Mutating a minibinder against an ASCH domain-containing protein

The surface this binder covers lies mostly on loops of its target, an ASCH domain-containing protein from Nitrososphaeria. A tryptophan and a leucine offer nonpolar contact there, among positively charged lysines and an arginine. The binder is a 76-residue minibinder with three helices. All structures and outcomes described here are computed predictions, and none comes from an experiment.

Target sequence: MKCLSLKQPYAVLLATGKKTIEIRKWNTNFRGTFLIHASKNVNRDACSALGFDEYKLVKGAIIGKAFVYDVIKYTTKDIFLRDHQKHFSIEDINSNQSFKRYGFLVKDHLEFGEEIPYLGKLGFFEVSDLSI

Starting binder sequence: NDSGLSREDRRLRRALRVAKEQLKEFIKQVLPEELKREAESKLRRLDRKVRREKPGDERRARRLERAIERAMDDLQ

Structure prediction before any mutation:
């Protein structure tokens, strides 16, 4: 089963279904169910801005699952900002650099009752040693 | 030749090399072309630091491992 690693608080936002768009600098052809992994690394600025206590959040573990059904491309900051309530990204949008991001559209979230400690990897990585 | 190193030091050094190789493969296989040049520059800098890692300096090796992880996060 595929797994995707996210920094907190984005992992819990995705697992609870509050976040329905995951922002990446890379595209994917993968569509389907994936496990949500909370990274050992926390986005402290996002925790502060979104009202999360980083010390109460799960890290280094699989915390849920969801389903990626499509990918959209953000080529302007205006379109990106319009979807803030879906992705919760706090990226620096005042840069004059060309803007390009990919939004993975997610549905069918499920938050697990107990986290599964697991080492994160890059991109969509395979988790095959778990009965899920 | 690692015959004089502790088991933990050998494990940490191996983990560093594996993490660097994972970053290299991610840049090659996953990143869009317009991001590869900057990412390859960061990888070259990290590769030099990994090559200079001294056996037994566990604190430095752990800091370097975290630096590689942060580089991975910055590219995602």
């Amino acid at each position: 089963m595929k797994c995707l690693s996210l920094k907190q608080p984005y992992a819990v936002l995705l697992a609870t279904g509050k976040k329905t768009i995951e922002i990446r600098k890379w595209n994917t052809n993968f569509r389907g169910t994936f496990l949500i992994h909370a990274s050992k690394n926390v986005n402290r600025d996002a925790c502060s801005a979104l009202g999360f206590d980083e010390y109460k959040l799960v890290k280094g573990a699989i915390i849920g699952k969801a389903f990626v059904y499509d990918v959209i491309k953000y080529t302007t900051k205006d379109i990106f900002l319009r979807d803030h309530q879906k992705h919760f990204s706090i990226e620096d949008i005042n840069s004059n650099q060309s803007f390009k991001r990919y939004g993975f559209l997610v549905k069918d979230h499920l938050e697990f009752g107990e986290e599964i400690p697991y080492l994160g990897k890059l991109g969509f990585f395979e988790v095959s040693d778990l009965s899920i | 030749n690692d015959s004089g190193l502790s088991r933990e030091d050998r494990r940490l050094r191996r983990a560093l090399r594996v993490a660097k190789e994972q970053l290299k493969e991610f840049i090659k296989q996953v990143l869009p072309e317009e991001l590869k040049r900057e990412a390859e520059s960061k990888l070259r800098r990290l590769d030099r630091k990994v090559r200079r890692e001294k056996p037994g300096d566990e604190r430095r090796a752990r800091r370097l491992e975290r630096a590689i992880e942060r580089a991975m996060d910055d590219l995602q």

At the start, binder Phe26, Val30 and Pro32 gather around target Trp26, while binder Phe26, Met72 and Gln76 touch target Leu122. Binder Glu34 and Asp73 form salt bridges with target Lys100 and Lys7, respectively. Each mutant is made from and compared with the baseline, meaning the best design so far. Mutations always refer to the binder.

Is binding to the target diminished in the P32D+M72K+Q76M mutant?

Prediction: No; it is enhanced. In the binder loop after helix 1, Pro32 rested on target Trp26, whereas Asp32 forms a salt bridge with target Lys100, displacing binder Glu34 as its partner. Lys72 in binder helix 3 lies against target Leu122, as methionine did. At the binder's end, Met76 trades glutamine's contacts with target Arg24, Lys25 and Leu122 for packing against target Ser5 and Lys7. The binder also shifts, bringing its Gln29 to target Gly123 and Phe124 and its Leu31 to target Asn27. No single mutation can take the credit, and all three enter the baseline.

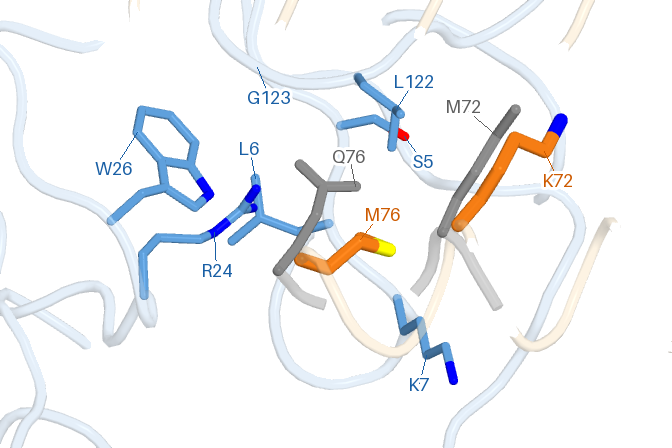
Q76M and M72K, with old side chains in gray, new ones in orange, and target residues including Ser5, Lys7, Arg24 and Leu122 in blue. Here and below, any dashes link polar atoms that lie close in one sampled model; only those that persist from model to model count as bonds in the text.

Is Q29Y+L75V favourable or unfavourable for binding?

Prediction: Strongly unfavourable, and the binder can no longer be placed reliably. Gln29 in binder helix 1 had touched target Gly123 and hydrogen-bonded to the backbone of target Phe124, while the backbone of Leu75 in helix 3 bonded to target Trp26. Tyrosine lacks glutamine's amide and valine suits helices less well than leucine, so either could be responsible.

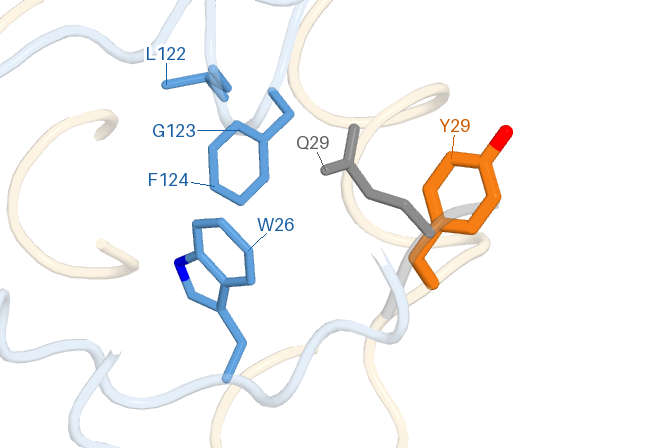
Q29Y beside target Trp26, Leu122, Gly123 and Phe124.

Is binding to the target preserved, improved, or reduced following L23E+D74S+L75K?

Prediction: Greatly reduced, with no dependable model of the complex. Leu23 in binder helix 1 had leaned on target Leu122. In binder helix 3, Asp74 only grazed target Lys25, and Leu75 made its backbone bond to target Trp26. Replacing two leucines with charged residues may spoil nonpolar packing at the interface or within the binder, though the three effects cannot be separated.

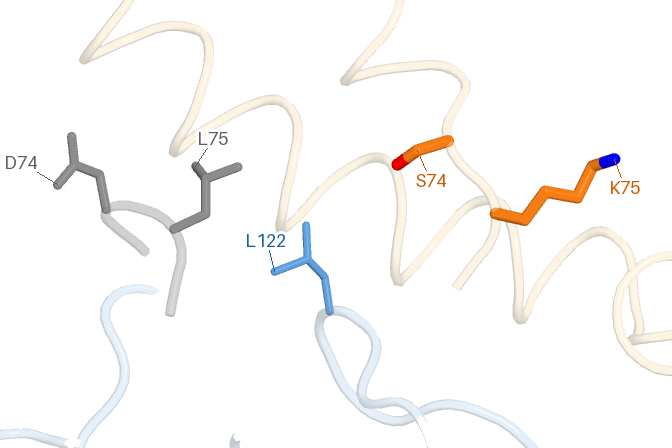
L75K and D74S near target Leu122, with the mutant overlaid on the baseline's pose.

Does the L35V mutant show diminished binding?

Prediction: No; binding is enhanced. In binder helix 2, Val35 sits against target Trp26 just as leucine did. The gains appear in the adjoining binder loop, where Leu31 makes a backbone-to-backbone hydrogen bond with target Asn27, and Asp32 bonds to target Tyr102 and the Asn27 backbone. The shorter side chain plausibly lets this loop settle closer to the target. L35V is carried forward.

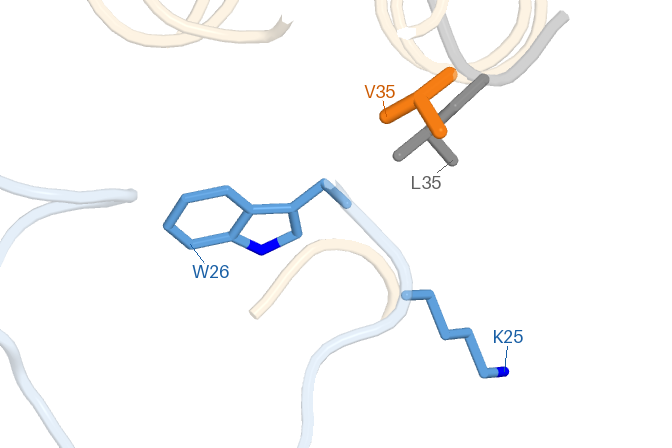
L35V next to target Lys25 and Trp26.

Would Q22F+F26I+E34W be favourable or unfavourable for binding?

Prediction: Very unfavourable; no convincing bound arrangement emerges. In binder helix 1, Gln22 had touched target Lys121, and Phe26 had spanned target Trp26, Leu122 and Gly123. Glu34 in binder helix 2 only brushed target Lys100. Losing the central aromatic ring is a likely cause, since isoleucine has less reach, but the two bulky additions may also contribute.

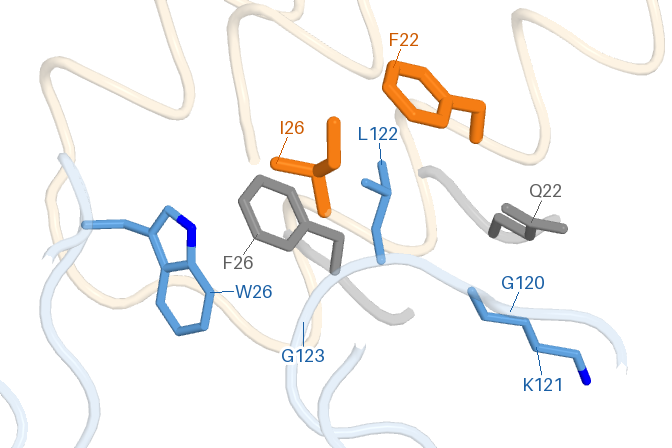
F26I and Q22F with target Trp26, Lys121, Leu122 and Gly123.

After D32P, is binding preserved, improved, or reduced?

Prediction: Sharply reduced, leaving the binder's position uncertain. Binder Asp32 had linked its loop to target Asn27, Lys100 and Tyr102. Proline has neither a charge nor side-chain hydrogen bonds to offer. It was accommodated in the starting design, which suggests that the shifted interface has come to depend on aspartate.

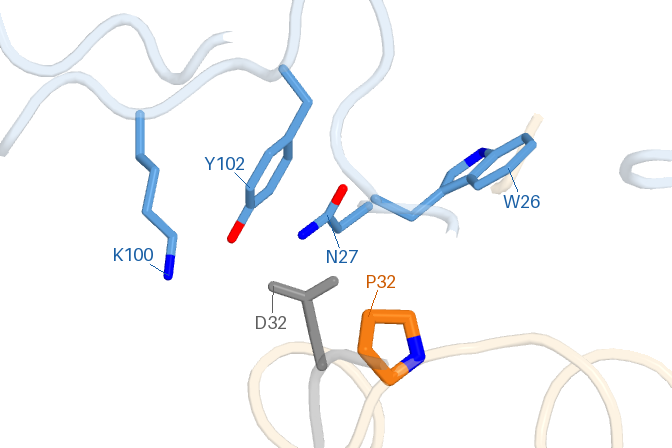
D32P among target Trp26, Asn27, Lys100 and Tyr102.

Is binding diminished in the D32F mutant?

Prediction: Yes, severely, and no trustworthy complex results. Phenylalanine could in principle stack on target Tyr102, but it cannot reproduce aspartate's hydrogen bonds or its salt bridge with target Lys100. Together with the proline result, this points to a need for polar, probably acidic, chemistry at this binder loop position.

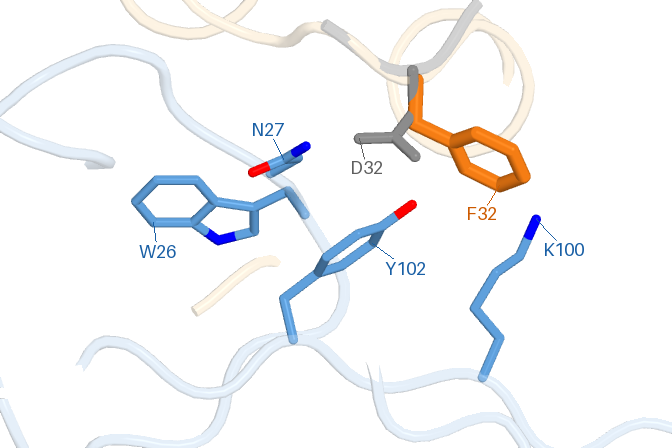
D32F with target Trp26, Asn27, Lys100 and Tyr102.

Does F26S+E34G+L75H work for or against binding?

Prediction: Strongly against, with no reliable placement on the target. Serine is too small to fill the space binder Phe26 occupied between target Trp26 and Leu122. Glycine may loosen binder helix 2, although Glu34 made little target contact, and histidine makes binder position 75, whose backbone bonded to target Trp26, more polar. Any of these could contribute.

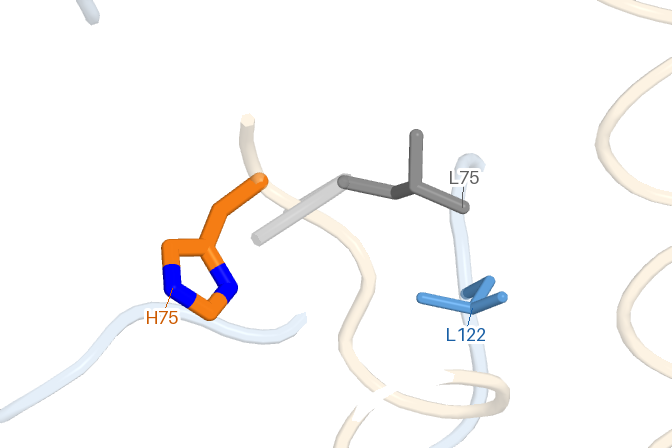
L75H and target Leu122, with the mutant superimposed on the baseline's pose.

Is binding preserved, improved, or reduced following Q29M+V35F+D73P?

Prediction: Greatly reduced. Binder Met29 still touches target Phe124 but loses the hydrogen bond to its backbone. Binder Phe35 spreads across target Lys25 and Trp26, and Pro73 in helix 3 gives up the salt bridge to target Lys7, merely skimming it and Asn41. Binder Gln22 and Leu23 also come away from the target. Lost polar pairings, added bulk and a helix-disrupting proline are all plausible causes.

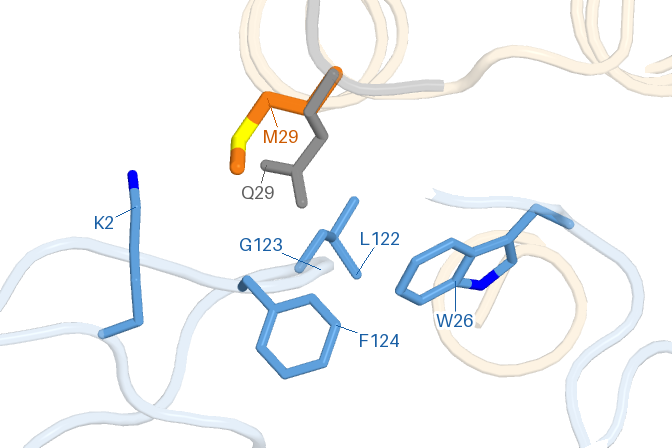
Q29M near target Trp26, Gly123 and Phe124.

Does D47E+E65R diminish binding to the target?

Prediction: No; it enhances binding. Binder positions 47, in helix 2, and 65, in helix 3, make no lasting contact with the target before or after, so the contacts do not explain the gain. Altered helix stability or surface charge is a possibility only. Both mutations join the baseline.

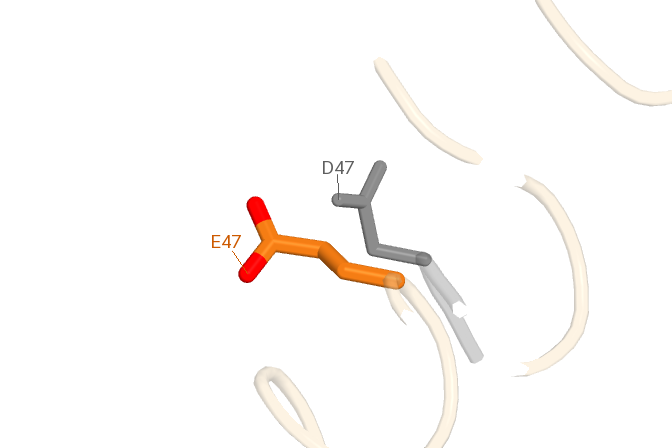
D47E, with no target residue near enough to be shown.

Is V30Y favourable or unfavourable for binding?

Prediction: Highly unfavourable. Val30 in the binder loop rested on target Trp26. Tyrosine keeps that contact, reaches target Thr28 and hydrogen-bonds to the backbone of target Phe124. However, the binder moves, its Gln29 loses target Gly123 and Phe124, and its Gln22 leaves target Lys121. The large ring appears to win its contacts at the expense of a better overall fit.

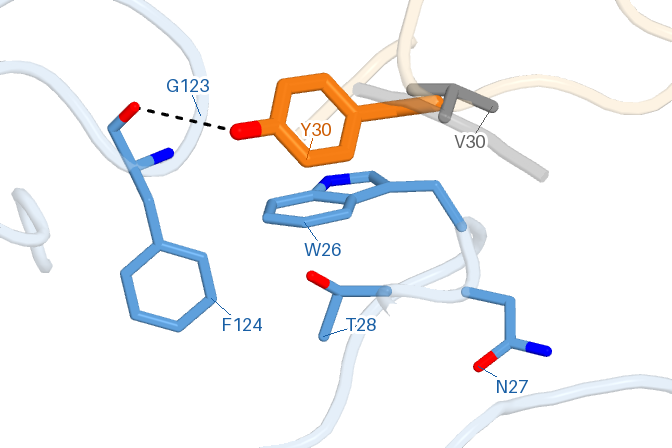
V30Y amid target Trp26, Thr28, Gly123 and Phe124.

With F26L+D73H, is binding preserved, improved, or reduced?

Prediction: Much reduced. Binder Leu26 retains target Trp26 but no longer reaches Leu122 or Gly123. Binder His73 touches target Lys7 and hydrogen-bonds to target Asn41, replacing the salt bridge. Binder Val35 and Met76 also lose packing, and new contacts from binder Gln22 and Asp74 evidently do not compensate. The missing ring, the missing charge or both may be to blame.

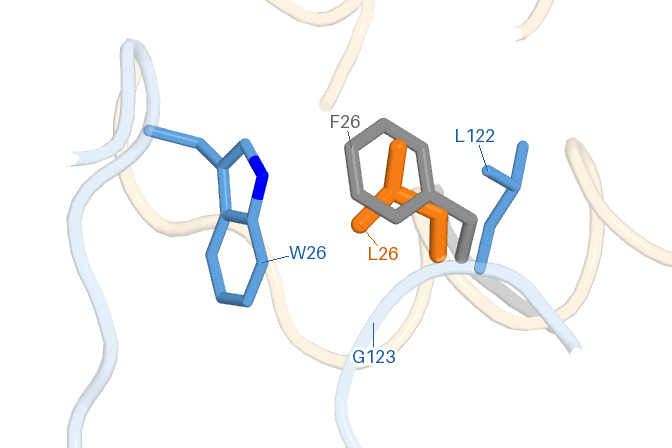
F26L with target Trp26, Leu122 and Gly123.

Is binding to the target diminished in the L31N mutant?

Prediction: Yes, greatly diminished. Leu31 in the binder loop lay along target Asn27, Thr28 and Asn29, pairing its backbone with that of Asn27. Asparagine still touches target Asn27 and adds a hydrogen bond to Asn29, but the backbone pairing and broader packing disappear. So does the backbone bond from binder Met76 to target Trp26, which the baseline has by now. Leucine's shape probably helps keep the loops aligned.

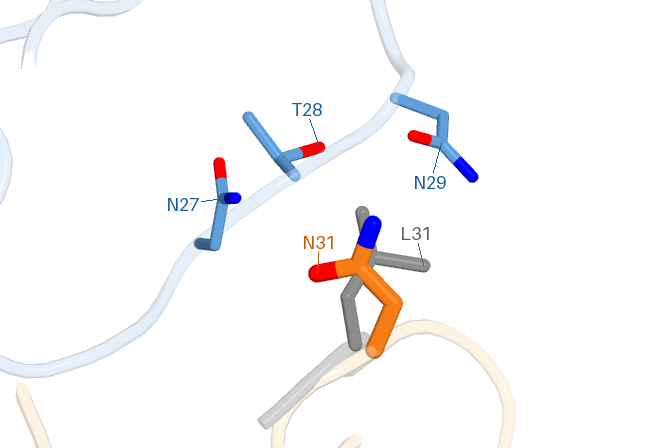
L31N alongside target Asn27, Thr28 and Asn29.

Would D32P+K72M favour or disfavour binding?

Prediction: It strongly disfavours binding, and the complex cannot be modelled with confidence. Both mutations restore starting residues. Binder Asp32 had engaged target Lys100 and Tyr102, while binder Lys72 lay on target Leu122. Since D32P alone was very damaging in an earlier baseline, it is probably sufficient here, and methionine does not rescue it.

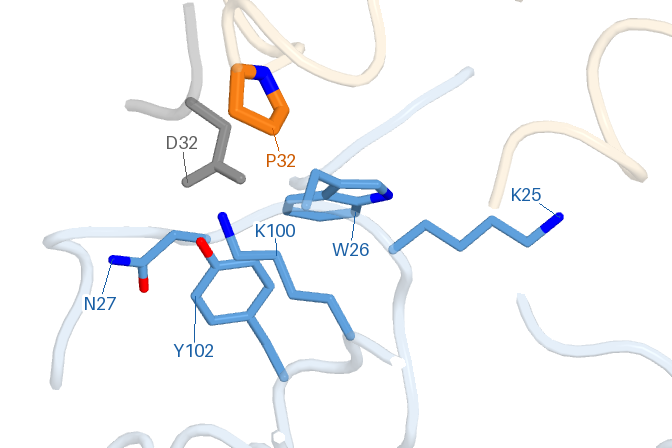
D32P near target Trp26, Asn27, Lys100 and Tyr102.

Is binding preserved, improved, or reduced following L31Y+L75F?

Prediction: Reduced. Binder Tyr31 touches target Thr28 and hydrogen-bonds to Asn29 but loses the backbone pairing with target Asn27. Binder Phe75 keeps leucine's backbone bond to target Trp26, although neighbouring Met76 loses its own. Packing on target Tyr102 and Phe124 also lessens. The contacts cast more suspicion on binder position 31, but this pair cannot settle the matter.

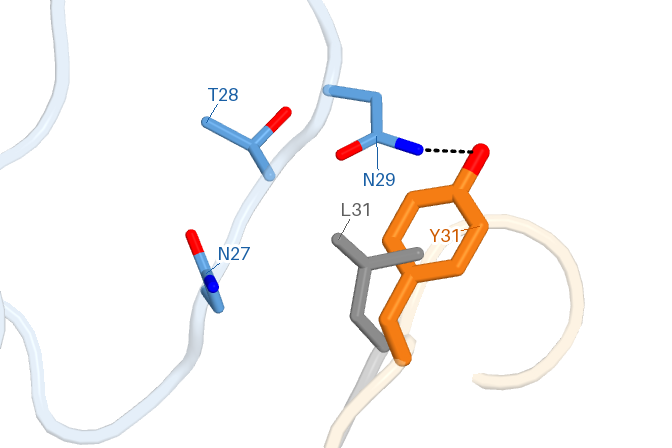
L31Y beside target Asn27, Thr28 and Asn29.

Does the L23Y mutant show diminished binding?

Prediction: Yes, diminished. Tyr23 in binder helix 1 meets target Leu122 as leucine did, and binder Gln22 and Leu75 now touch it too. Meanwhile, binder Met76 loses its backbone bond to target Trp26. The larger ring may nudge the binder's end out of place, at a cost the extra packing does not repay.

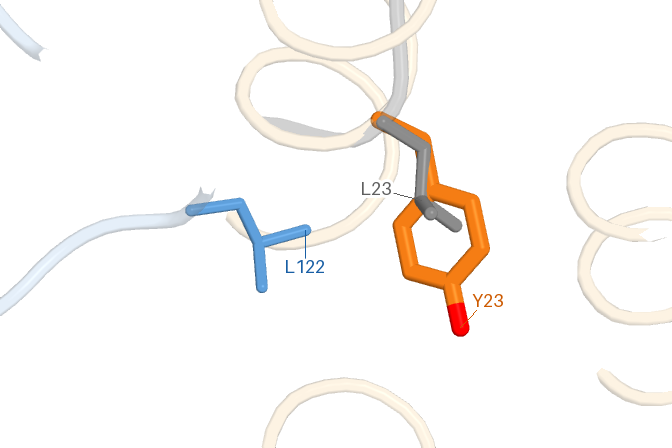
L23Y against target Leu122.

Is L31Y alone favourable or unfavourable for binding?

Prediction: Unfavourable. Binder Tyr31 packs and hydrogen-bonds with target Asn29 but lets go of Asn27 and Thr28, and binder Gln29 loses its packing against target Phe124. This mutation could therefore account for the decline of L31Y+L75F. As with asparagine, a bond to target Asn29 seems a poor exchange for backbone pairing with Asn27.

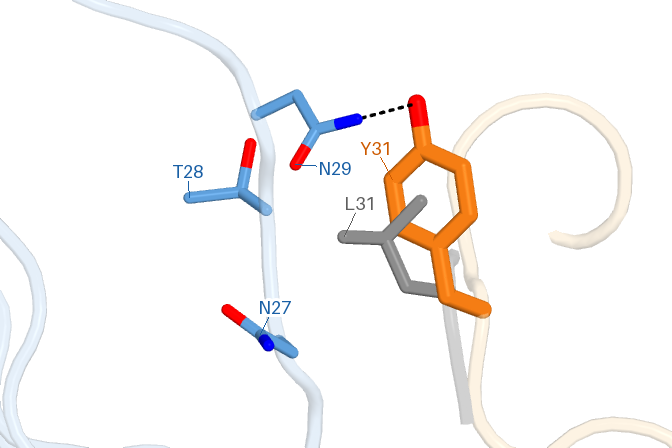
L31Y with the target stretch of Asn27, Thr28 and Asn29.

After Q29F, is binding preserved, improved, or reduced?

Prediction: Greatly reduced. Binder Phe29 contacts target Lys2 instead of Gly123 and Phe124, and its ring cannot make glutamine's hydrogen bond. Binder Leu23 and Val35 lose their target contacts, although Gln22 and Leu75 gain contact with target Leu122. Every mutant replacing binder Gln29 fares far worse, which suggests that its amide helps anchor helix 1.

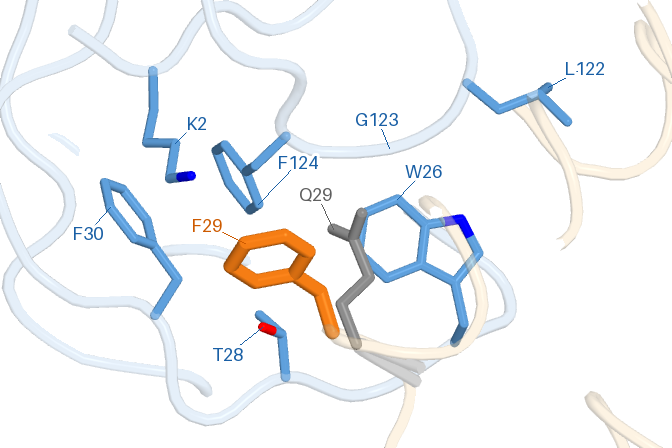
Q29F with target residues including Lys2, Trp26, Gly123 and Phe124.

The best design overall carries P32D+L35V+D47E+E65R+M72K+Q76M. It is predicted to bind far better than the starting design, and its interface is modelled with confidence.

Final binder sequence: NDSGLSREDRRLRRALRVAKEQLKEFIKQVLDEEVKREAESKLRRLERKVRREKPGDERRARRLRRAIERAKDDLM

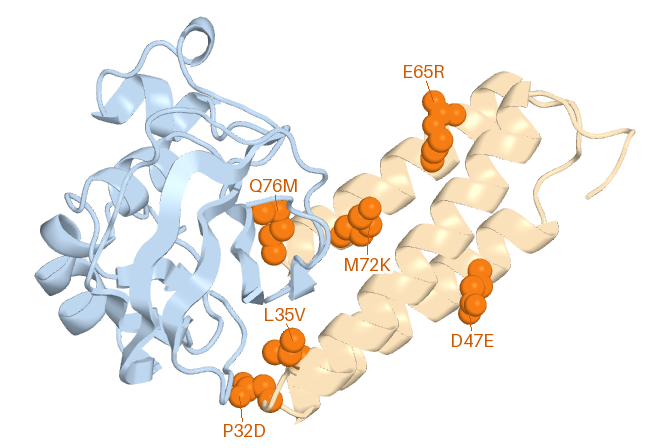
The whole final complex, with the target in pale blue, the binder in pale orange and side chains that differ from the start as orange spheres.

What does this target want from a binder? The predictions favour a nonpolar centre around target Trp26 and Leu122. Aromatic binder Phe26 spans the two, supported by compact aliphatic side chains at binder positions 23, 30 and 35. Around that centre they favour binder Gln29 for its amide bond to the target Phe124 backbone, binder Leu31 for backbone pairing with target Asn27, and acidic binder Asp32 facing target Lys100 and Tyr102.

Binder Asp73 opposite target Lys7 also belongs to the favoured design, as do binder Lys72, Leu75 and Met76 and the remote Glu47 and Arg65, though these positions were changed only in combinations. The predictions argue against aromatic rings at binder positions 23, 29, 30, 31 and 32, proline at 32, asparagine at 31 and, less directly, smaller residues at 26. A new hydrogen bond is unlikely to help if it costs the existing bonds to the target's backbone.